User: I have an 89-residue minibinder against the Stress-response A/B barrel domain-containing protein from an unclassified Janthinobacterium.
Target sequence: MACSTAPLRHIVLCEFIDDISAAKHAELVREFSQLKDRIPGVLKFEWGQNVSAEGLDDGYTDCFTLTFSGAAARDAYLVHPEHLLFVDLLKPWLGRVLVIDYVAQETLA
Starting binder sequence: LSANMSDYELMLEFNMFALKRGKEAGFEEFEDFYEASFEFVDEMLEEFGVSDEEEREEIRRRLFNLIEENKREGALKNLFDLVLGKPVV

Backbone model:
Amino acid sequence: MACSTAPLRHIVLCEFIDDISAAKHAELVREFSQLKDRIPGVLKFEWGQNVSAEGLDDGYTDCFTLTFSGAAARDAYLVHPEHLLFVDLLKPWLGRVLVIDYVAQETLA
Amino acid sequence: LSANMSDYELMLEFNMFALKRGKEAGFEEFEDFYEASFEFVDEMLEEFGVSDEEEREEIRRRLFNLIEENKREGALKNLFDLVLGKPVV
């Protein structure tokens, strides 16, 4: 059952350029995580490096997951000045990016 | 919309307005969107009905400065990418 209060997940898969240093990578992860504190409406931030074993990951190395209360909060995040400044910080280091947004659905028995 | 809003709050309101109007207008080039941004400020002031002329002029001046700063810092280009429907993380 989908409802207007169901959380929206914003999934960002990244492949960074080969030349990114470990220090720069850590800096970008930290800066991304701080958006939760700077932007109202970001309810949760989670990050991990890809540990998939099946070879079905198309080479993406990092996954960021943001949780919003809904599409309105996600839309405000996308245009938020702090987010747009972070995007500029991130862009030079991105090789590829894939973004999926979904509204969480309950699976009823 | 008021002069009591912080610069971040003003720019957020502008970004939401500009995203909507930019999608409606169908810009193809960033420079055209950048030039139109200043017109969006005047349209925004009219739509929100800010009646006091000194307050309108203060908000206008602050937003013009913020647009220039955001262009220089790359944030305005990232807003234009959203207008184009490009992914922005």
How does this starting design sit on the target?

Advisor: It covers a mostly helical surface running from the target's Asp75 to Lys91, with strand residues such as His10 and Val12 alongside. Binder helix 1 places Tyr8, Met11, Leu12 and Asn15 over target Val79 to Glu82. Binder helix 4 places Ala75, Asn78, Leu79, Asp81 and Leu82 against target Leu78, Val79, Leu84, Val87 and Lys91. The binder's tail, Val88 and Val89, reaches His83, Val87, His10, Tyr77, Val12 and Leu90. The structures and the binding effects discussed here are all calculated; none has been measured.

User: Take this design as the template. Asn70, on binder helix 3, has no steady contact with the target. Tell me what N70Y does to affinity for the target.

Advisor: It is predicted to leave it about unchanged, so the template stays as it is. The mutant's placement is too uncertain to say whether Tyr70 reaches the target. Since Asn70 has no steady role at the interface, replacing it probably sacrifices little.

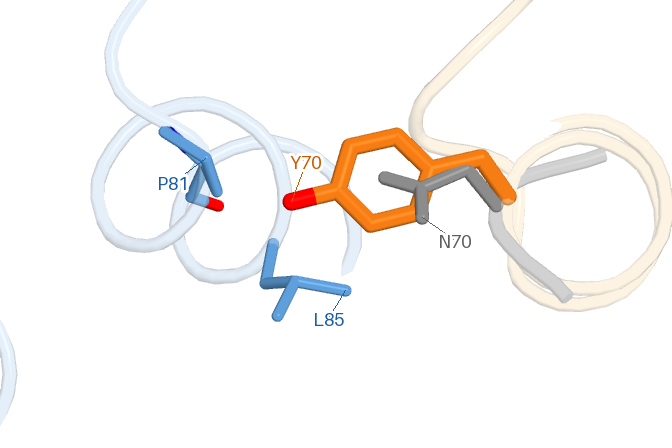
The N70Y swap, with the old side chain in gray, the new one in orange and target Pro81 and Leu85 in blue. Throughout, dashed lines are the polar contacts of just the one model drawn; some don't hold up in repeat predictions, and the text doesn't count them.

User: Asp81 on helix 4 forms a salt bridge with target Lys91. In the tail, Val89 packs against target Val12 and Leu90, and its backbone hydrogen-bonds to His10 and Tyr77. What happens to binding in the D81N/V89A variant?

Advisor: It likely goes down, a plain predicted loss, and the template is kept. Asn81 has no charge to pair with Lys91, and Ala89 is smaller than Val, so it may fill less of the greasy space near Val12 and Leu90. The mutant's own contacts can't be read reliably, and the two swaps' shares can't be separated.

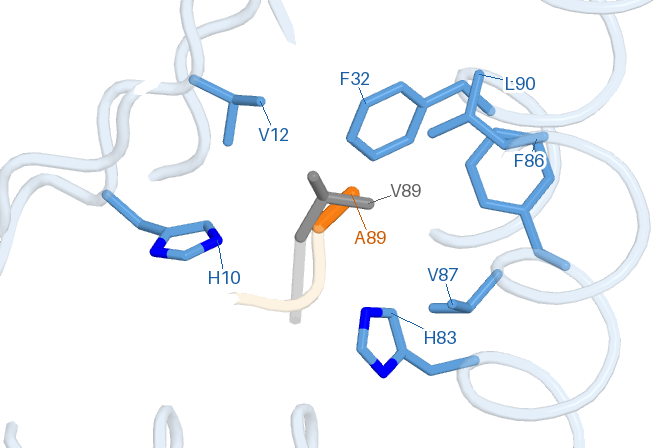
The V89A swap in the binder's tail, near target His10, Val12, Phe32, His83, Phe86, Val87 and Leu90.

User: Leu12 on helix 1 packs on target Val79 and His80, Leu82 on helix 4 on Leu78 and Val79, and Glu73 on helix 3 on Leu85. How would L12F/E73R/L82F change the interaction with the target?

Advisor: It would weaken it, according to the predictions, so the template is unchanged. Two leucines become bulkier phenylalanines, which may crowd the surface around Val79, while Glu73 becomes a positively charged Arg. No trustworthy pose shows where the new side chains go, and the trio doesn't reveal which swap does the harm.

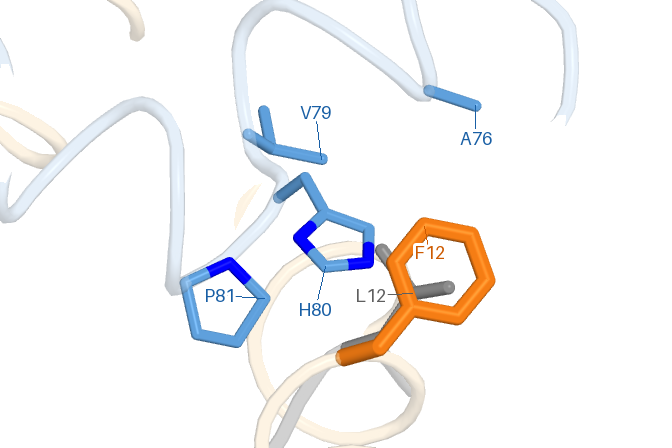
The L12F swap on binder helix 1, near target Ala76, Val79, His80 and Pro81.

User: Leu19, further along helix 1, only grazes target Val79. I would like to ask, if you don't mind, whether L19A is bad news for the binding of the binder.

Advisor: No, it is predicted to be neither good nor bad, and the template stands. Ala19 is much smaller, but the original contact was slight, so there was probably little to lose. The mutant's contacts themselves are unresolved.

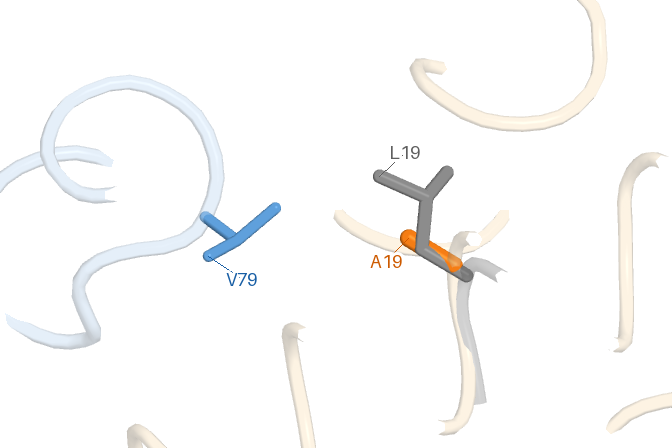
The L19A swap on binder helix 1, near target Val79.

User: Back to Leu12, beside Val79 and His80, and Asp81, paired with Lys91. Tell me what L12M/D81A does to affinity for the target.

Advisor: It leaves predicted affinity about the same, and neither swap is carried forward. Met12 is still greasy, which may help it stand in for Leu. Ala81 cannot form the salt bridge with Lys91, so that bridge doesn't look essential, at least alongside Met12. Again, the mutant's placement is too unclear to list new contacts.

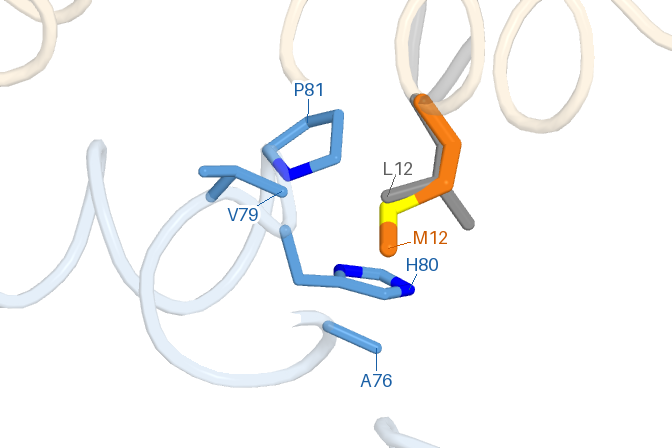
The L12M swap on binder helix 1, near target Ala76, Val79, His80 and Pro81.

User: Tyr8 on helix 1 packs on target Pro81 and Glu82 and hydrogen-bonds to Glu82. Asn78 on helix 4 hydrogen-bonds to the backbone of Leu84 and to Lys91, and packs on Leu84 and Val87. Leu1 has no steady contact. What happens to binding in the L1M/Y8M/N78Y variant?

Advisor: It likely goes up, a plain predicted gain, and this mutant becomes the template. Met8 gives up the hydrogen bond to Glu82 but packs on His80, Pro81 and Glu82. Tyr78 leaves Leu84 and packs on Val87, Asp88 and Lys91. Its large aromatic ring may suit that mixed patch, though the gain belongs to the set. Met1 still has no steady contact.

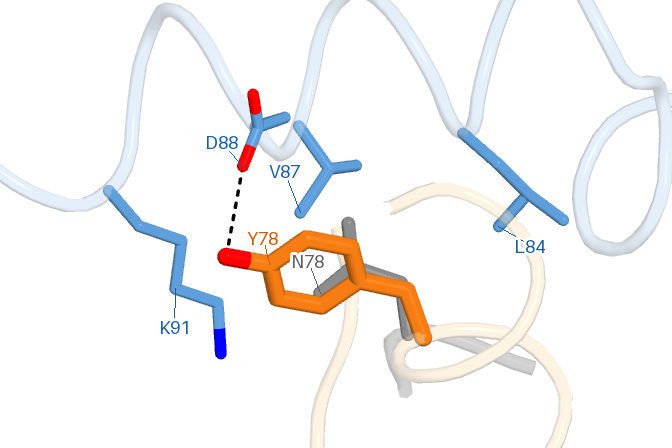
The N78Y swap on binder helix 4, near target Leu84, Val87, Asp88 and Lys91.

User: In this template, Leu19 packs on target Val79, and Ala75 at the start of helix 4 packs on Leu84 and Leu85. How would L19Y/A75V change the interaction with the target?

Advisor: It would strengthen it, by a large predicted margin, and both swaps join the template. Tyr19 still packs on Val79, and Val75 keeps Leu84 but lets go of Leu85. Elsewhere, Val89 gains Phe86 while Leu12 loses Val79. Both new side chains are larger and may cover more of the surface, but the contact changes are too modest to explain so large a gain.

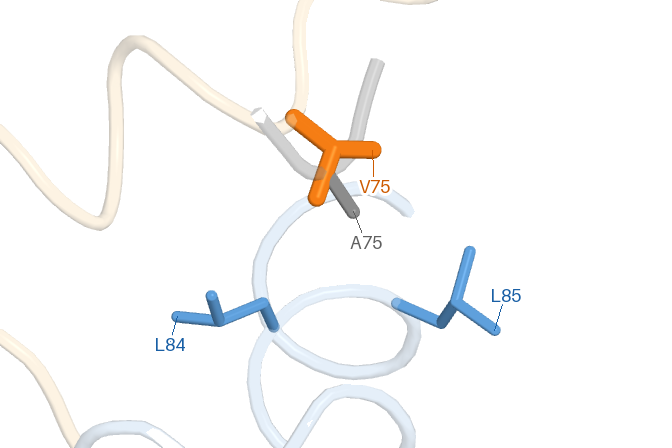
The A75V swap on binder helix 4, near target Leu84 and Leu85.

User: Leu82 on helix 4 packs on target Leu78 and Val79, and Pro87 in the tail lightly touches Lys91 and Val97. I would like to ask, if you don't mind, whether L82Y/P87E is bad news for the binding of the binder.

Advisor: Yes, it is predicted to be very bad news, and the template is retained. Tyr82 keeps Leu78 and Val79 and even adds a hydrogen bond to Asp75. Glu87 now packs on Val99, and Val89 loses Phe86. A charged Glu beside a greasy valine is a plausible problem, but the pair leaves the blame shared.

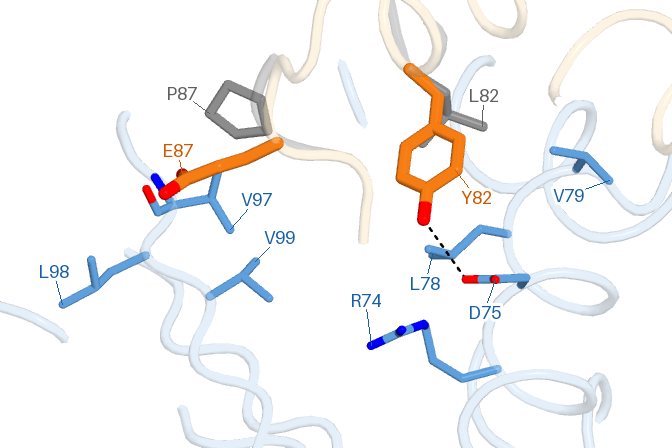
The L82Y and P87E swaps, near target Arg74, Asp75, Leu78, Val79, Val97, Leu98 and Val99.

User: Tyr78 now packs on target Val87, Asp88 and Lys91, with a hydrogen bond to Asp88. Tell me what Y78N, the return to Asn, does to affinity for the target.

Advisor: It leaves predicted affinity about unchanged, so Tyr78 remains in the template. Asn78 trades the Asp88 contacts for hydrogen bonds to the Leu84 backbone and to Lys91, while packing on Leu84 and Val87. Binder Leu79 also gains Leu84, and Val88 gains His83. The small, polar Asn probably makes up in hydrogen bonds what it lacks in size.

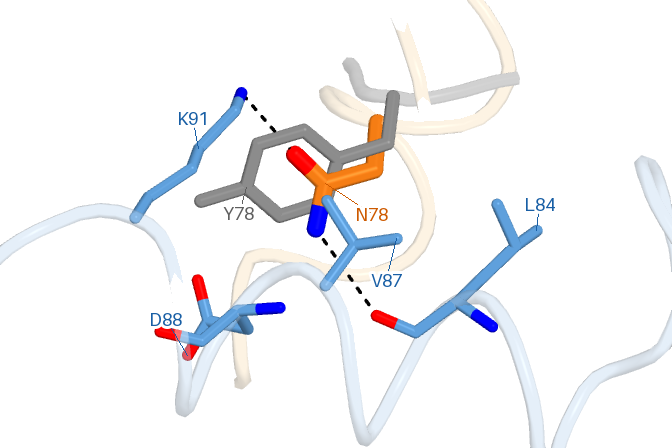
The Y78N swap on binder helix 4, near target Leu84, Val87, Asp88 and Lys91.

User: Asn15, in the middle of helix 1, packs on target Val79 and its side chain hydrogen-bonds to that residue's backbone. What happens to binding in the N15I variant?

Advisor: It likely goes down, and by a large predicted margin, so Asn15 stays in the template. Ile is greasy and cannot make the side-chain hydrogen bond to Val79's backbone, which is the likeliest reason for the loss. The mutant has no dependable pose of its own to show what replaces it.

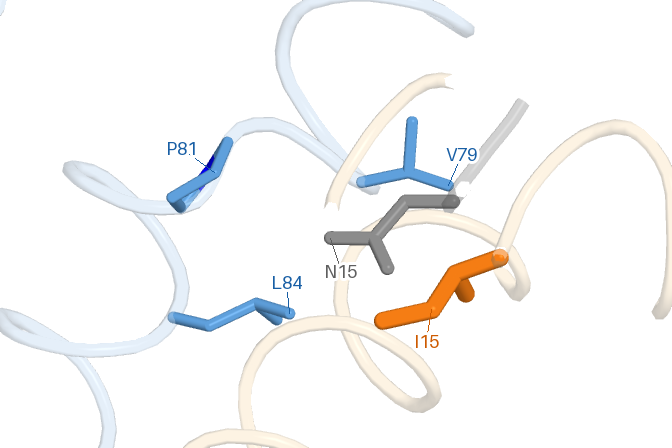
The N15I swap laid onto the earlier design's pose, near target Val79, Pro81 and Leu84.

User: Met16, next to Asn15, also packs on target Val79, and Leu82 sits on Leu78 and Val79. How would N15Y/M16A/L82V change the interaction with the target?

Advisor: It would weaken it greatly, the predictions say, and none of the three enters the template. Tyr15 is far bulkier than Asn, while Ala16 and Val82 are smaller than what they replace, so the fit around Val79 may suffer. The mutant's contacts are unresolved, and the swaps' separate effects stay unknown.

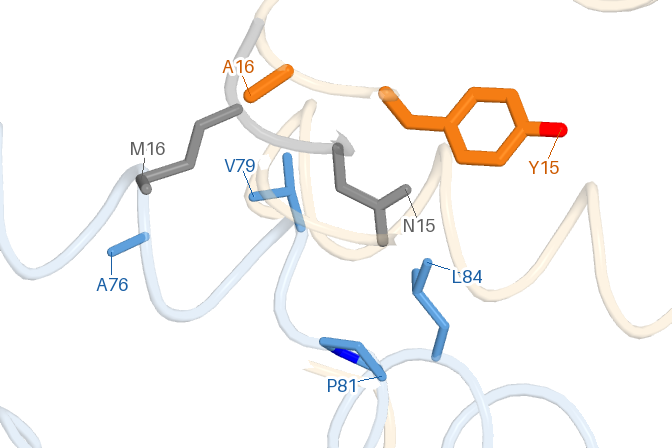
The N15Y and M16A swaps laid onto the earlier design's pose, near target Ala76, Val79, Pro81 and Leu84.

User: Leu12 in the present template packs on target His80 and Pro81. I would like to ask, if you don't mind, whether L12A is bad news for the binding of the binder.

Advisor: No, it's good news: a plain predicted gain, and Ala12 enters the template. It still packs on His80 and Pro81. Met16 and Tyr19 now reach Asp75, and Tyr78 reaches Leu84, while Val89 loses its backbone hydrogen bonds to His10 and Tyr77 and its packing on Val12. The smaller side chain may let the neighboring residues settle better, enough to outweigh the losses in the tail.

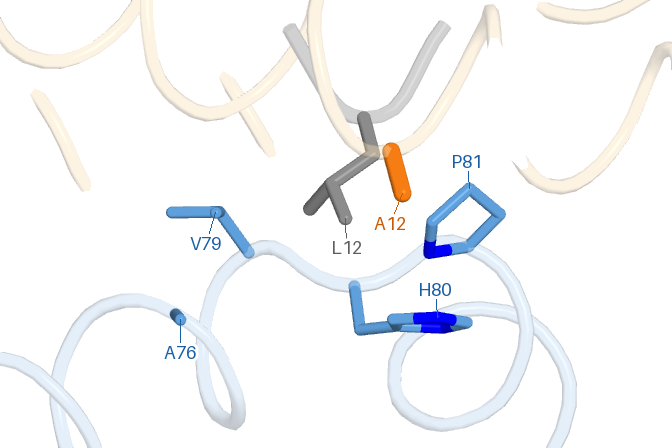
The L12A swap on binder helix 1, near target Ala76, Val79, His80 and Pro81.

User: Glu73 on helix 3 now only brushes target Leu85. Tell me what E73R, on its own, does to affinity for the target.

Advisor: It leaves predicted affinity about the same, so Glu73 stays for now. Arg73 merely brushes Leu85 too. Reversing the charge probably matters little where the contact is this light.

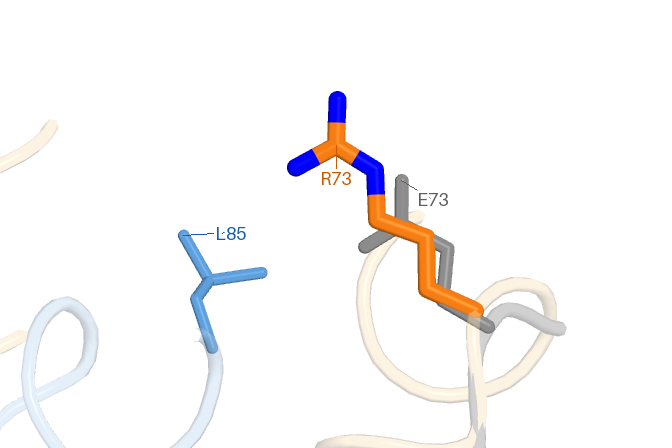
The E73R swap on binder helix 3, near target Leu85.

User: Tyr78 packs on target Leu84, Val87, Asp88 and Lys91 and hydrogen-bonds to Asp88, while Val89 packs on Val87 and Val97. What happens to binding in the Y78Q/V89G variant?

Advisor: It likely goes down, a plain predicted loss, and the template holds. Gln78 hydrogen-bonds to the Leu84 backbone and to Asp88, but its packing shrinks to Leu84. Gly89, with no side chain to bury, only skims Val87. Lost packing at both sites is the probable reason, though the pair doesn't divide it.

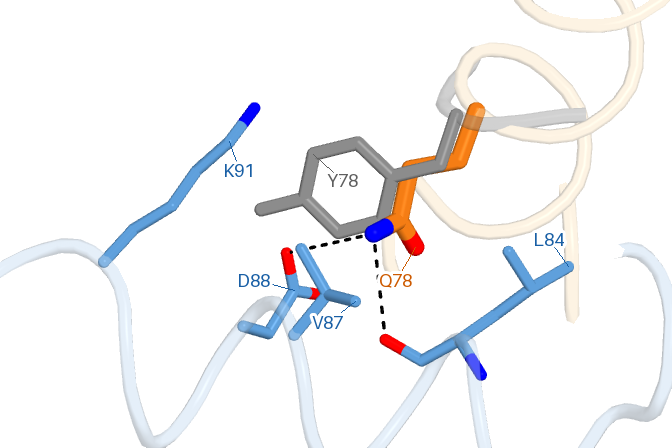
The Y78Q swap from the Y78Q/V89G mutant, near target Leu84, Val87, Asp88 and Lys91.

User: And with Val89 left alone, how would Y78Q change the interaction with the target?

Advisor: It would weaken it, again a plain predicted loss, so Tyr78 stays. Gln78 hydrogen-bonds to the Leu84 backbone and packs on Leu84, but loses Val87, Asp88 and Lys91. Gln lacks Tyr's aromatic ring, and here its polar group doesn't seem to compensate. This swap is harmful by itself in the predictions; what V89G added remains open.

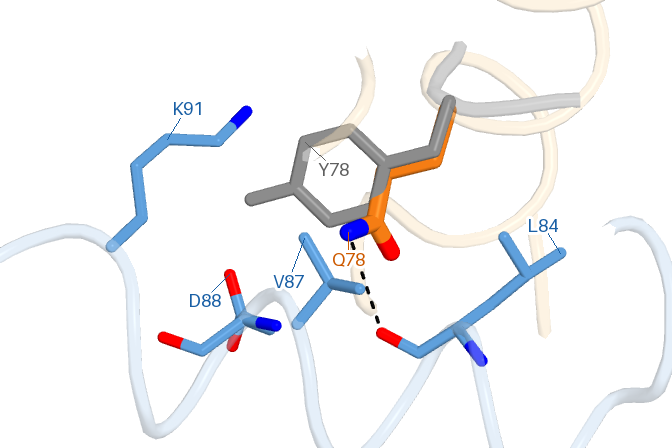
The Y78Q swap made alone, near target Leu84, Val87, Asp88 and Lys91.

User: Ala12 packs on target His80 and Pro81, Met16 on Asp75, Ala76 and Val79, Leu82 on Leu78 and Val79, and Val89 on Val87 and Val97. I would like to ask, if you don't mind, whether A12L/M16K/L82F/V89L is bad news for the binding of the binder.

Advisor: Yes, very bad news by the predictions, and the template is untouched. Leu12 and Phe82 keep their predecessors' contacts. Leu89 moves to Leu90 and Val97, with backbone hydrogen bonds to His10 and His83. Lys16, however, is left with a faint touch on Val79, and Tyr19 loses Asp75. A charged Lys where greasy Met packed is a likely contributor, but four swaps together prevent a firm verdict.

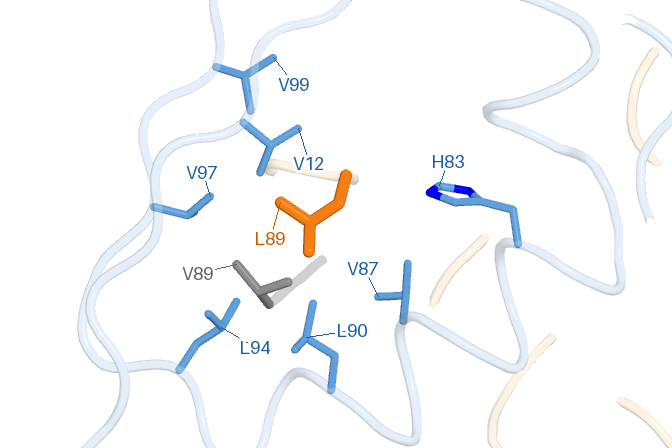
The V89L swap, with the old binder laid onto the new pose, near target Val12, His83, Val87, Leu90, Leu94, Val97 and Val99.

User: Asn70 and Lys86 have no steady contact, Glu73 brushes target Leu85, and Val88 packs on Val87 with a backbone hydrogen bond to Lys91. Tell me what N70Y/E73R/K86G/V88M does to affinity for the target.

Advisor: It raises it, a plain predicted gain, and all four swaps enter the template. Tyr70 packs on Pro81, and Met88 packs on His83 and Val87 while losing the backbone hydrogen bond to Lys91. Val89 regains its backbone hydrogen bonds to His10 and Tyr77 and its packing on Val12. Arg73 makes only light touches, and Gly86 none. The larger side chains at 70 and 88 may add useful packing, but the credit is shared.

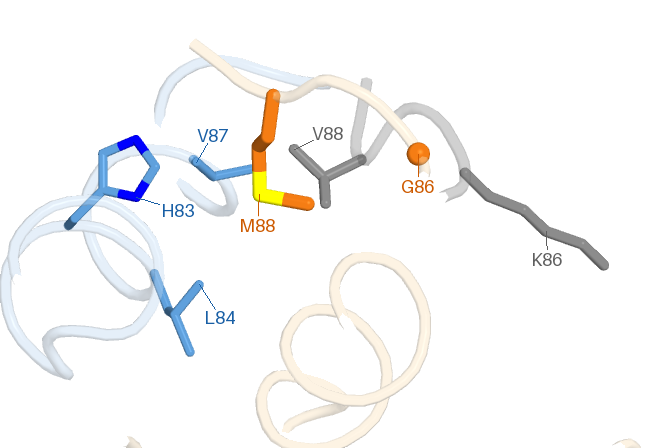
The V88M and K86G swaps, with the old binder laid onto the new pose, near target His83, Leu84 and Val87.

User: Lys20 on helix 1 has no steady contact, Tyr78 packs on target Val87, Asp88 and Lys91, and Met88 packs on His83 and Val87. What happens to binding in the K20R/Y78R/M88E variant?

Advisor: It likely goes down, a plain predicted loss, and the template survives. Arg78 forms a salt bridge with Asp88 and packs on Leu84, but its positive charge sits close to that of Lys91, a plausible cost. Glu88 gives up His83 and Val87 for Leu78 and a backbone hydrogen bond to His10. Ala12 loses Pro81, Val75 gains Leu85, and Arg20 still touches nothing steadily. The shares can't be split.

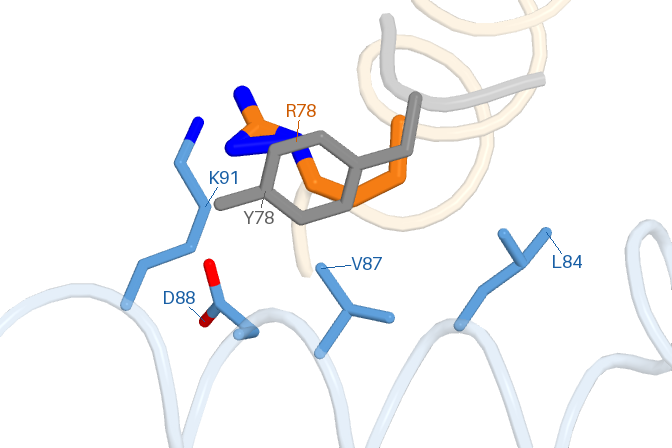
The Y78R swap on binder helix 4, near target Leu84, Val87, Asp88 and Lys91.

User: So which design comes out best overall?

Advisor: The template that already holds N70Y/E73R/K86G/V88M, along with L1M, Y8M, L12A, L19Y, A75V and N78Y. Its predicted binding is far stronger than the starting design's.
Best design: MSANMSDMELMAEFNMFAYKRGKEAGFEEFEDFYEASFEFVDEMLEEFGVSDEEEREEIRRRLFNLIEEYKRRGVLKYLFDLVLGGPMV

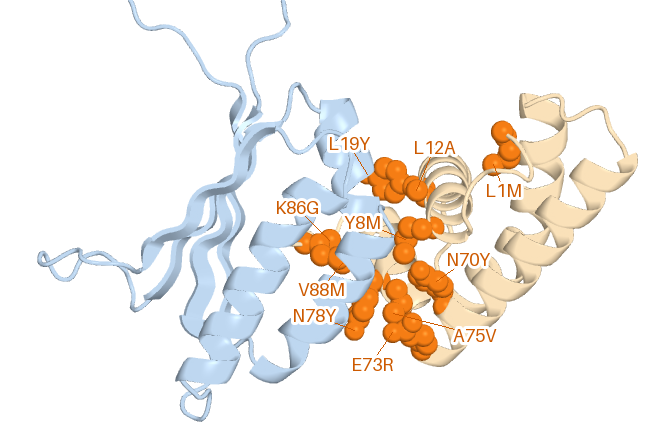
The whole complex, with the target in pale blue, the binder in pale orange and the side chains that differ from the start as orange spheres.

User: What, then, does this target want from a binder?

Advisor: The predictions favor a greasy, closely fitted surface with a few well-placed polar contacts. On helix 1, keep Asn15: its side chain hydrogen-bonds to the backbone of target Val79, and Ile there is predicted to be very costly. Position 12 favors a small Ala against His80 and Pro81. Met8 and Tyr19 belong to improved sets, and Met16 is worth keeping, since both mutants that replaced it fared far worse, though always with other swaps.

On helix 4, position 78 accepts Tyr or Asn about equally beside Val87 and Lys91, but Gln is predicted to be worse, and Arg came with a loss in a mixed set. Keep Leu82 on Leu78 and Val79: every mutant that changed it lost ground, though never alone. Val75 came in with a large gain shared with Tyr19. The salt bridge from Asp81 to Lys91 looks dispensable.

In the tail, Val89 is the safe choice near Val12 and Leu90, as Ala, Gly and Leu all appeared in weakened mutants, again never alone. Met88 suits His83 and Val87 as part of a set, while Glu there accompanied a loss. Tyr70 was neutral alone in the starting design and later part of a gain; position 73 hardly matters by itself. Above all, be wary of placing charge where greasy side chains pack, and of trading away a hydrogen bond that already fits.